Substitutions in a minibinder against a Bacillus exonuclease

The site on this Bacillus exonuclease posed a problem of mixed chemistry. Lysine and arginine side chains lay among aromatic rings and exposed backbone groups, so a binder had to cover nonpolar surface while finding partners for charged and polar atoms. All structures and binding effects described here were computed rather than measured, and the predictions could be mistaken.

Target sequence: MKHLLIIDLESTCFKQGTEPRNFFSEIIEIGAVVLNTETFEIVEEYQTFVKPVLFPTLSEYCLHLTTIRQDEVNNGKSIKDAMNEIASLYNKYDCVFASWGFYDKKQFKQVCERFGVDYPFGHLHISLKHQHGTWIKQRPMGMERALKRHHLPLEGIHHRGIDDARNISKIASQMIHSGWNHEFMN

Starting 70-residue minibinder: MSELERLKRKLRRMIKNGADEEDIFDVAWEIVSRFPPKSPSMQKLYRAYNLGDAEELMRLLRSDPDFLNQ

In silico complex, binder last:
């Protein structure tokens, strides 16, 4: 019985060209859903804020883009604790790590390396963005456009990790239900 | 020059210039989605792409400047 662990991250960011010297983007929110690929049901959700340590003050750009408040990240979990919790969720189910594109995989790897914490997932990762493009035979597109393409509503606050993870799962459910070949997960 | 050859040249330039994985996969999608994998090298590329195996895709593309023509 296979599950998708669908994750969307929010990270510290600056408007292009305004980054401080030696800027390193840090995870500040993890949104995750576990989608059962046989029942199309979300069987568990996870959300946490993570406290950035190298650049702890959120830029004005980041505050507006994500709607995440400074007090939420100040009270967030350490990256080590967040990674341990994600690893527990990943191991609780027979999961494959998935996201919309490759950014979240890259960000996890970079942050885990930078802070000396273990990468919590196995080798296989699925970019649902690229799988979707291959399946519909169109150029890979952003999540919001894909929702519209399939007449699915954008629910919740876009650029919040848990809401984006939920919306991605709706696209994934439709792909599986409509015959997307995900055999490679086995 | 064929459209496939143009895309292969674009991809080789991107690898040489250190382009991000996301950008490389976007070009790889165009190759994989529009052209059948007629060579062993292209079959490996197609398999890595369909698995979403970014590390294998990058390993293949960086292993040999002529990988795409093998």
């Amino acid at each position: 019985m296979k599950h998708l662990l669908i994750i969307d991250l929010e990270s510290t960011c600056f408007k292009q060209g305004t980054e401080p010297r030696n800027f390193f983007s840090e995870i500040i929110e993890i949104g995750a859903v576990v989608l059962n690929t046989e029942t199309f049901e979300i069987v568990e959700e996870y959300q946490t804020f993570v406290k950035p340590v190298l650049f702890p003050t959120l830029s004005e750009y980041c505050l507006h883009l994500t709607t995440i408040r400074q007090d939420e990240v100040n009270n967030g979990k350490s990256i080590k604790d967040a990674m341990n919790e994600i690893a527990s969720l990943y191991n609780k189910y027979d999961c494959v790590f998935a996201s919309w594109g490759f950014y979240d995989k890259k960000q996890f790897k970079q942050v885990c390396e930078r802070f000396g914490v273990d990468y919590p997932f196995g080798h296989l990762h699925i970019s649902l963005k690229h799988q979707h493009g291959t399946w519909i035979k169109q150029r890979p597109m952003g999540m919001e456009r894909a929702l519209k393409r399939h007449h699915l509503p954008l629910e919740g606050i876009h650029h919040r990790g848990i809401d984006d993870a939920r919306n991605i799962s709706k696209i994934a459910s439709q792909m599986i239900h409509s015959g997307w070949n995900h055999e490679f997960m086995n | 020059m064929s459209e496939l050859e143009r895309l292969k040249r674009k991809l080789r330039r991107m690898i040489k210039n250190g382009a991000d994985e996301e950008d490389i996969f976007d070009v790889a999608w165009e190759i994989v989605s529009r052209f059948p994998p007629k060579s062993p090298s292209m079959q490996k590329l197609y398999r890595a792409y369909n698995l979403g195996d970014a590390e294998e895709l990058m390993r293949l593309l960086r292993s040999d400047p002529d990988f795409l023509n093998q």

In the starting model, the binder's helix 2 supplied much of the interface. Its F25 lay against target F102 and H130, its W29 covered target Q138 to P140, and its E22 and E30 paired with target K129 and R139. Binder helices 3 and 4 added further contacts. Each mutant was made from the best design so far, called the reference, and compared with it.

The A54P mutant showed reduced predicted binding to the target. Binder A54, in helix 4, had rested against target F102, whereas the proline mutant could not be placed reliably. Proline lacks an amide hydrogen and restricts the backbone, so it may have disturbed the helix at this contact. The starting design remained the reference.

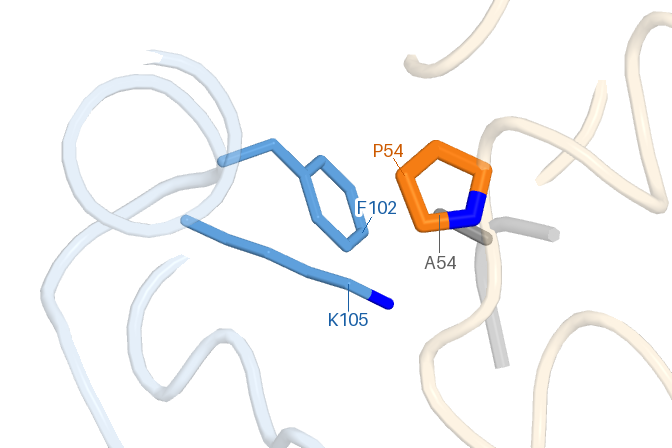
A54P beside target F102 and K105, with the old side chain in gray, the new one in orange and target residues in blue. The close-ups each come from a single predicted structure, whose polar contacts are dashed; the discussion ignores those that don't recur across predictions.

The Y49E substitution severely compromised predicted affinity and was dropped. Binder Y49, in helix 3, had only grazed target H130, Q131 and T134, yet glutamate left the binding position uncertain. Such light contacts did not explain so large a loss, though the ring may have supported the binder's own fold.

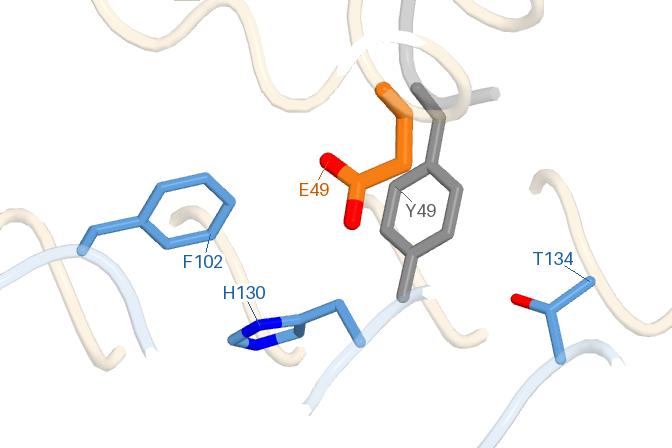
Y49E with target F102, H130 and T134.

The binder bearing R13A and L57V was predicted to stick to the target better than the reference. Neither position, in helices 1 and 4 respectively, held a steady target contact before or after. Elsewhere, binder E22 settled against target G101, binder D26 formed a salt bridge with target K129, and binder W29 gained a hydrogen bond to the backbone of target G133. The benefit was presumably indirect and could not be assigned to either substitution alone. Both were carried forward.

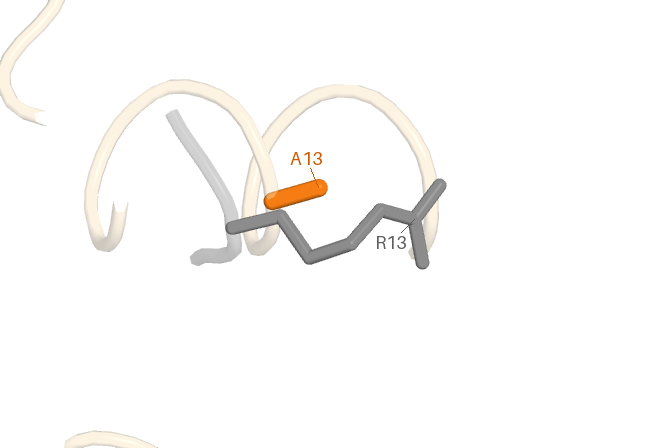
R13A, with no target residue close enough to be drawn.

The L51F mutant showed improved binding in the model. Binder L51, in helix 3, had touched target E183 and made a backbone hydrogen bond to target H182. Phenylalanine kept these, packed against target L124 and H182 as well, and added a backbone hydrogen bond to target Q131. The broad ring probably filled this patch more fully than leucine, and the mutant became the reference.

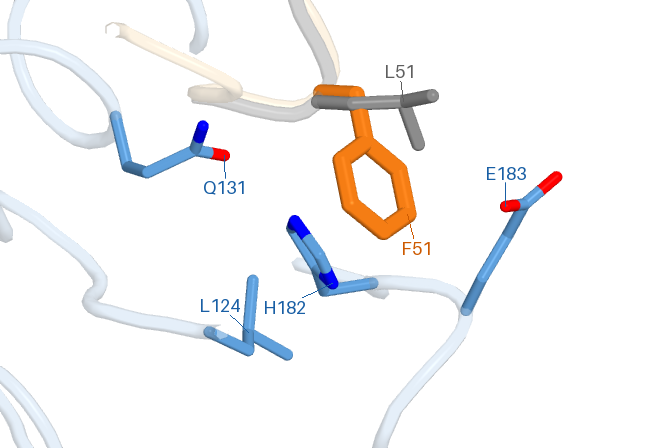
L51F among target L124, Q131, H182 and E183.

The W29N substitution sharply lowered computed affinity. Binder W29, in helix 2, had spread across target G133 and K137 through P140 while hydrogen bonding to the G133 backbone. With asparagine, no dependable arrangement of the complex emerged. A small amide can donate a hydrogen bond but probably could not replace the indole's reach and flat surface, and tryptophan was retained.

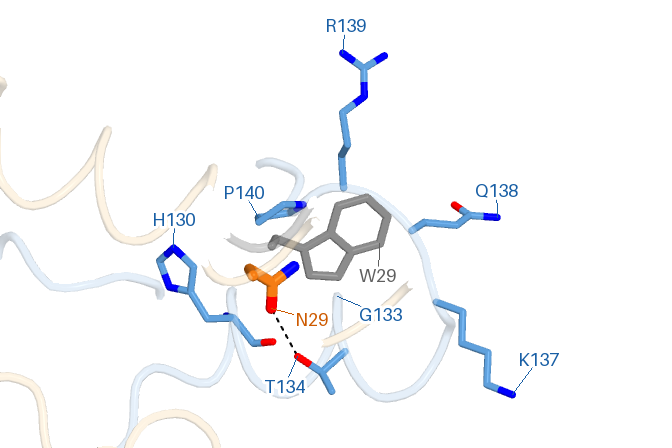
W29N with target H130, G133, T134 and K137 through P140.

The binder bearing E30Q was predicted to hold the target far less well than the reference. Binder E30, in helix 2, had formed a salt bridge with target R139, which glutamine merely brushed. Binder D53 gained a hydrogen bond to target H123, but the binder's E22, D26 and F51 lost contacts with target G101, K129 and Q131, respectively. Because glutamine is nearly the same size as glutamate, the missing charge was the likely cause. E30 stayed.

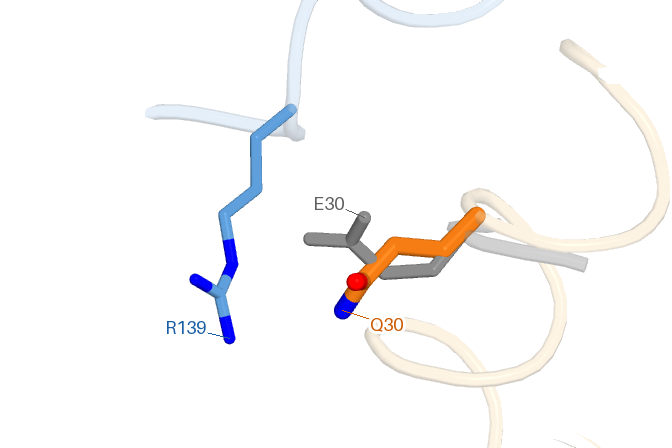
E30Q opposite target R139.

The Y49E mutant, made this time from the reference containing R13A, L51F and L57V, showed greatly reduced predicted binding. The binder's tyrosine had lightly touched target H130 and T134, and glutamate again left the complex poorly defined. The accumulated substitutions evidently did not make this position tolerant of a carboxylate, and the mutant was discarded.

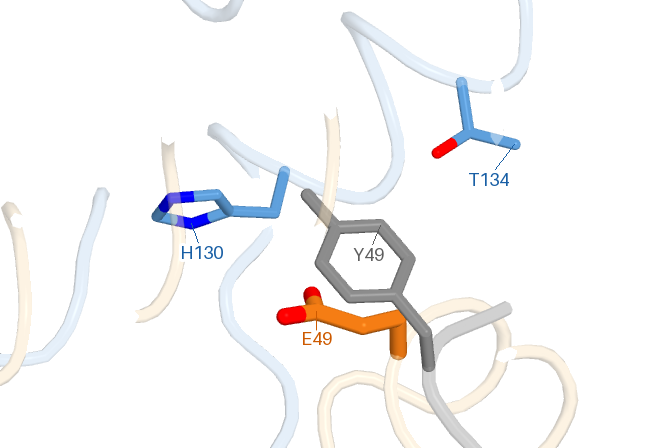
Y49E near target H130 and T134.

Together, the G52Q and E55W substitutions cut modelled affinity steeply. Binder G52, in the loop between helices 3 and 4, had skimmed target H125 and Q131, while binder E55, in helix 4, paired with target K105 in this reference. The double mutant had no reliable placement. Glutamine may have crowded a turn that needed glycine, or tryptophan may have cost a useful charge, but the effects could not be separated. Neither was kept.

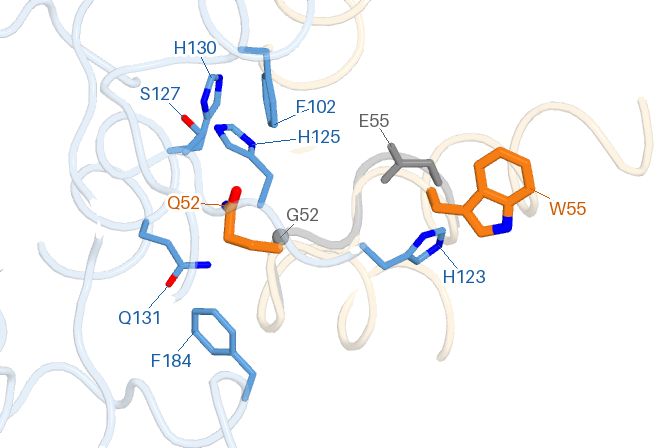
G52Q and E55W with target F102, H123, H125, S127, H130, Q131 and F184.

The binder bearing N50Q was expected to stick much more weakly than the reference. Binder N50, in helix 3, had made a backbone hydrogen bond to target Q131. With glutamine the binder shifted on the target, and the new residue only glanced off target L124 and H125. Binder W29 left target K137 and Q138 for H130 and T134, binder F25 came off target H130, and binder E22 gained a hydrogen bond to the target's Y103 backbone. Since the original bond came from the backbone, asparagine may have mattered by shaping the end of its helix. It was retained.

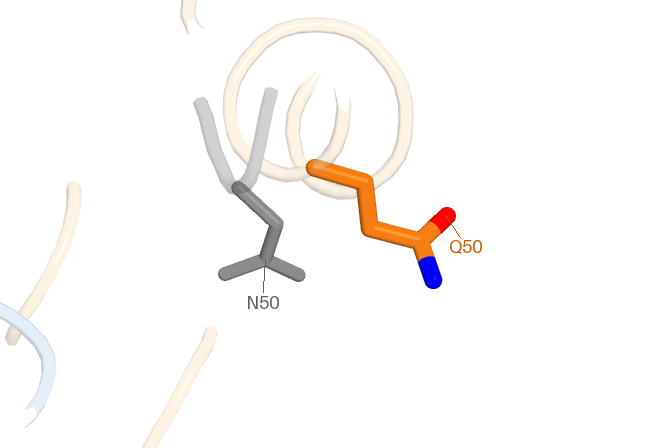
N50Q, with the old binder laid onto the new pose and no target residue close enough to be drawn.

The W29Q mutant showed much weaker computed binding and was rejected. In place of the binder tryptophan's packing along target K137 to P140 and its hydrogen bond to target G133, the model offered no trustworthy complex. Glutamine reached farther than asparagine yet fared similarly, suggesting that this surface needed the large ring more than just a hydrogen bond donor.

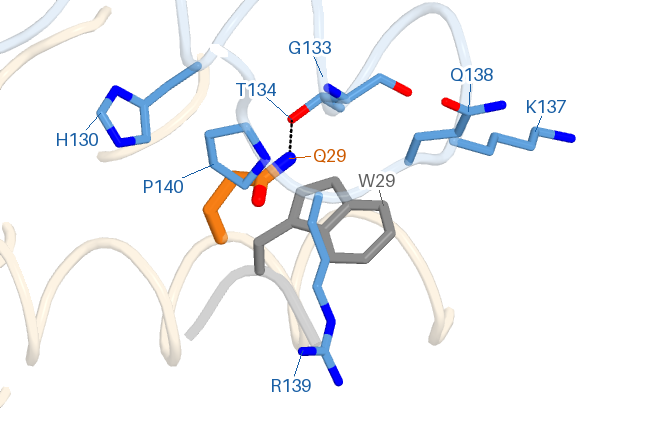
W29Q with target H130, G133, T134 and K137 through P140.

The L7I substitution boosted predicted affinity. Binder position 7, in helix 1, had no lasting target contact as either residue, but binder W29 regained a hydrogen bond to the target's Q138 backbone that had been present at the start. Isoleucine might have adjusted packing between the binder's helices, although the contacts did not establish this. L7I joined the reference.

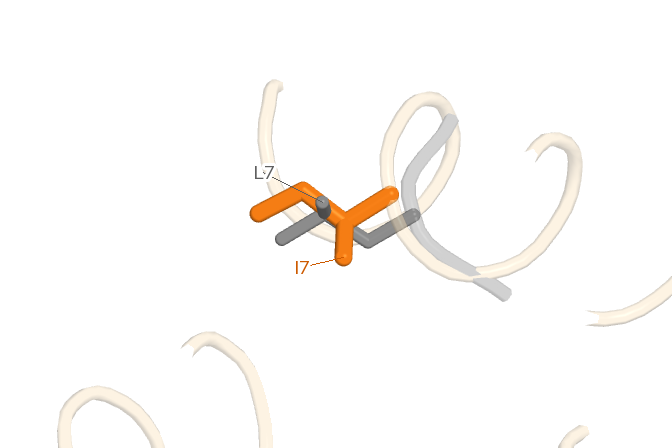
L7I, with no target residue close enough to be drawn.

The binder bearing E21D was predicted to grip the target far worse than the reference. Binder E21, in helix 2, had lain against target F102 and formed a salt bridge with target K105, and aspartate sustained neither. Binder E22 picked up packing with target F102 and H130, but binder W29 lost its bond to target Q138 and binder E30 its packing against target R139. With the charge unchanged, the shorter reach was the probable fault, and glutamate stayed.

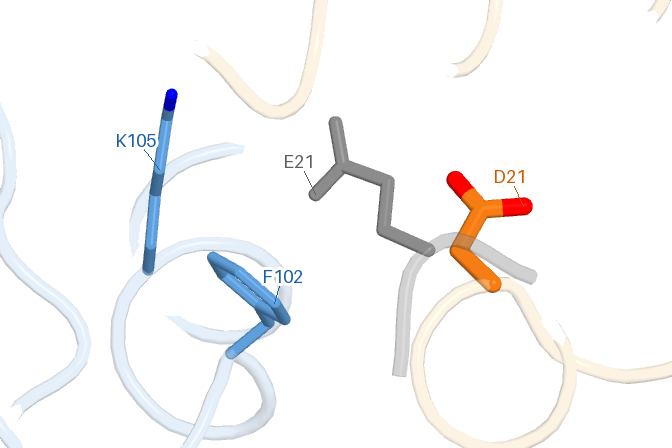
E21D beside target F102 and K105.

The mutant combining A54P and D66A showed a large drop in predicted binding. Binder A54 had packed against target F102, while binder D66, in a loop near the C terminus, had no regular target partner. The mutant's position on the target was uncertain. The earlier result with proline alone made it the likelier cause, leaving the effect of D66A unknown. Both were dropped.

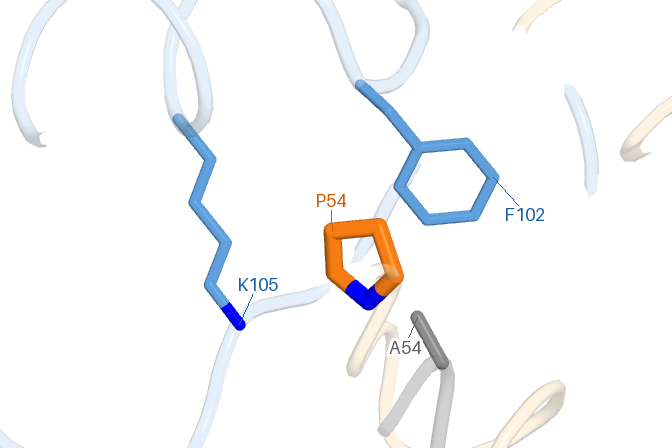
A54P from the double mutant, with target F102 and K105.

The R34E substitution compromised modelled affinity. Binder R34, in helix 2, had sat near the like charge of target R139. Glutamate removed that apparent repulsion but found no steady partner. Meanwhile binder F51 gained packing with target F184 while losing target L124 and its backbone bonds to target Q131 and H182. Those distant losses may have outweighed any electrostatic relief, and arginine was kept.

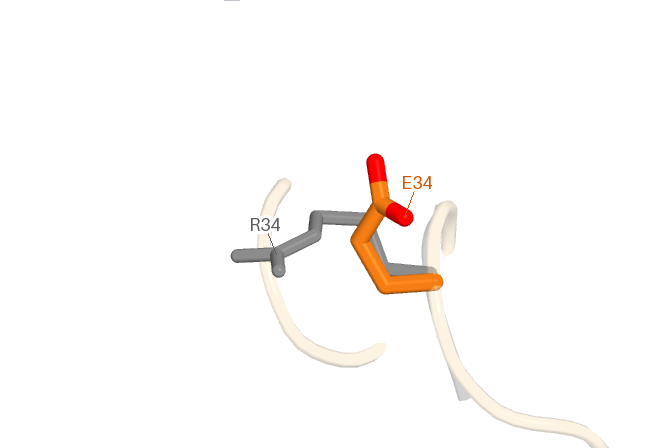
R34E, with no target residue close enough to be drawn.

The binder bearing A54P alone, now on the reference containing L7I, was predicted to bind far more poorly. The binder alanine's contact with target F102 again gave way to an ill-defined complex. This reproduced the loss without D66A and supported the idea that proline did not suit this part of helix 4. The reference was unchanged.

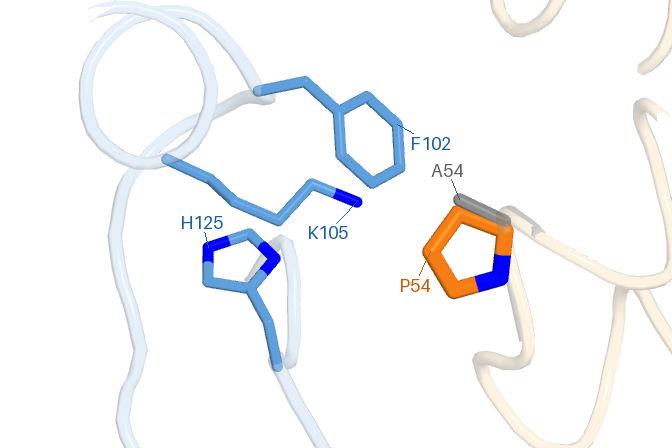
A54P near target F102, K105 and H125, with the mutant laid onto the earlier design's pose.

The mutant with S33A and L61Y showed reduced computed binding. Neither binder S33, in helix 2, nor L61, in helix 4, had engaged the target steadily. The new alanine packed against target T134, as did binder V32, while Y61 stayed out of contact. Binder Y49 gained packing and a hydrogen bond with target H130. However, the binder lost the salt bridge from its D20 to target K106, the packing of its E22 on target G101 and the bond from its W29 to target G133. The exchange appeared unfavorable, though neither substitution could be blamed individually, and both were set aside.

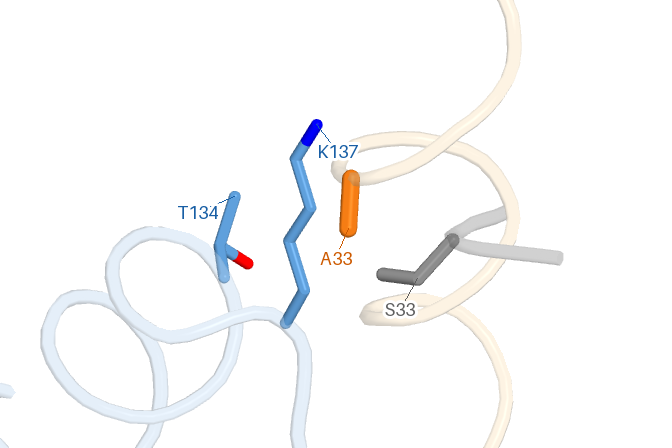
S33A next to target T134 and K137.

The Y49F substitution greatly diminished predicted affinity. Binder Y49 had made only faint contact with target H130, T134 and P140, but removing its hydroxyl left no convincing placement. Glutamate had supplied polarity without the ring, and phenylalanine the ring without polarity, so the whole tyrosine seemed to be needed. The target contacts did not reveal why. Y49 was retained.

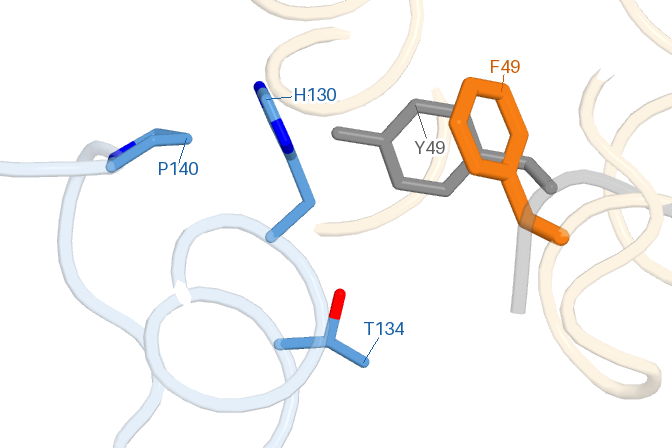
Y49F near target H130, T134 and P140, with the mutant laid onto the earlier design's pose.

The binder bearing E30R was expected to stick far worse than the reference and was not kept. Binder E30 had both packed against target R139 and formed a salt bridge with it, whereas arginine brought positive charges together. Binder E21 and W29 also lost packing with target F102 and G133, respectively. Along with E30Q, this pointed to a need for negative charge here.

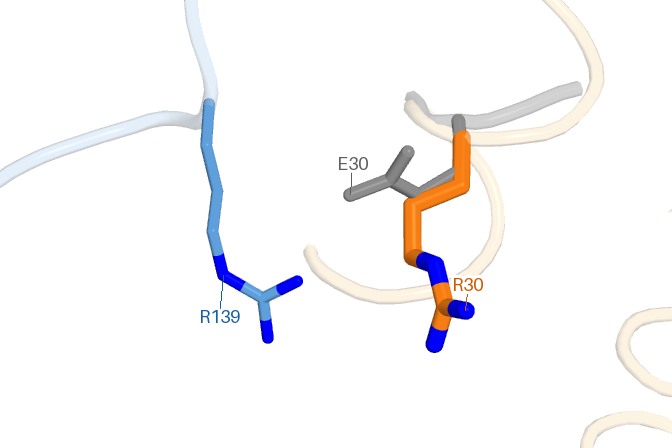
E30R facing target R139.

The best design overall carried L7I, R13A, L51F and L57V. It was predicted to bind far better than the starting design, and its interface was modelled with confidence.

Final sequence: MSELERIKRKLRAMIKNGADEEDIFDVAWEIVSRFPPKSPSMQKLYRAYNFGDAEEVMRLLRSDPDFLNQ

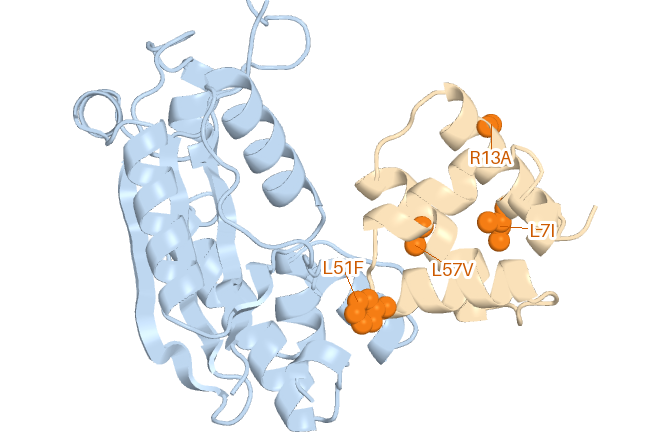
The final complex, with the target in pale blue, the binder in pale orange and side chains that differ from the start as orange spheres.

The predictions favored a binder that set large rings among well-placed acids. On helix 2, they favored tryptophan at 29 across target G133 and K137 to P140, the negative charge of E30 against target R139, and the full length of glutamate at 21 to reach target F102 and K105. Binder F25 on target F102 and H130, D20 at target K106, and E22 and D26 at target K129 completed this face, although none was varied. Beyond helix 2, the models preferred phenylalanine at binder position 51 against target L124, H182 and E183, alanine over proline at 54 beside target F102, and the original Y49 and N50.

The predictions argued against small amides in place of binder W29, neutral or positive replacements for E30, and reversing the charge of R34 merely because it lay near target R139. Even conservative changes at binder positions 21, 49 and 50 were costly in the models, while some substitutions away from the interface improved predicted binding, apparently by refining contacts made by other residues.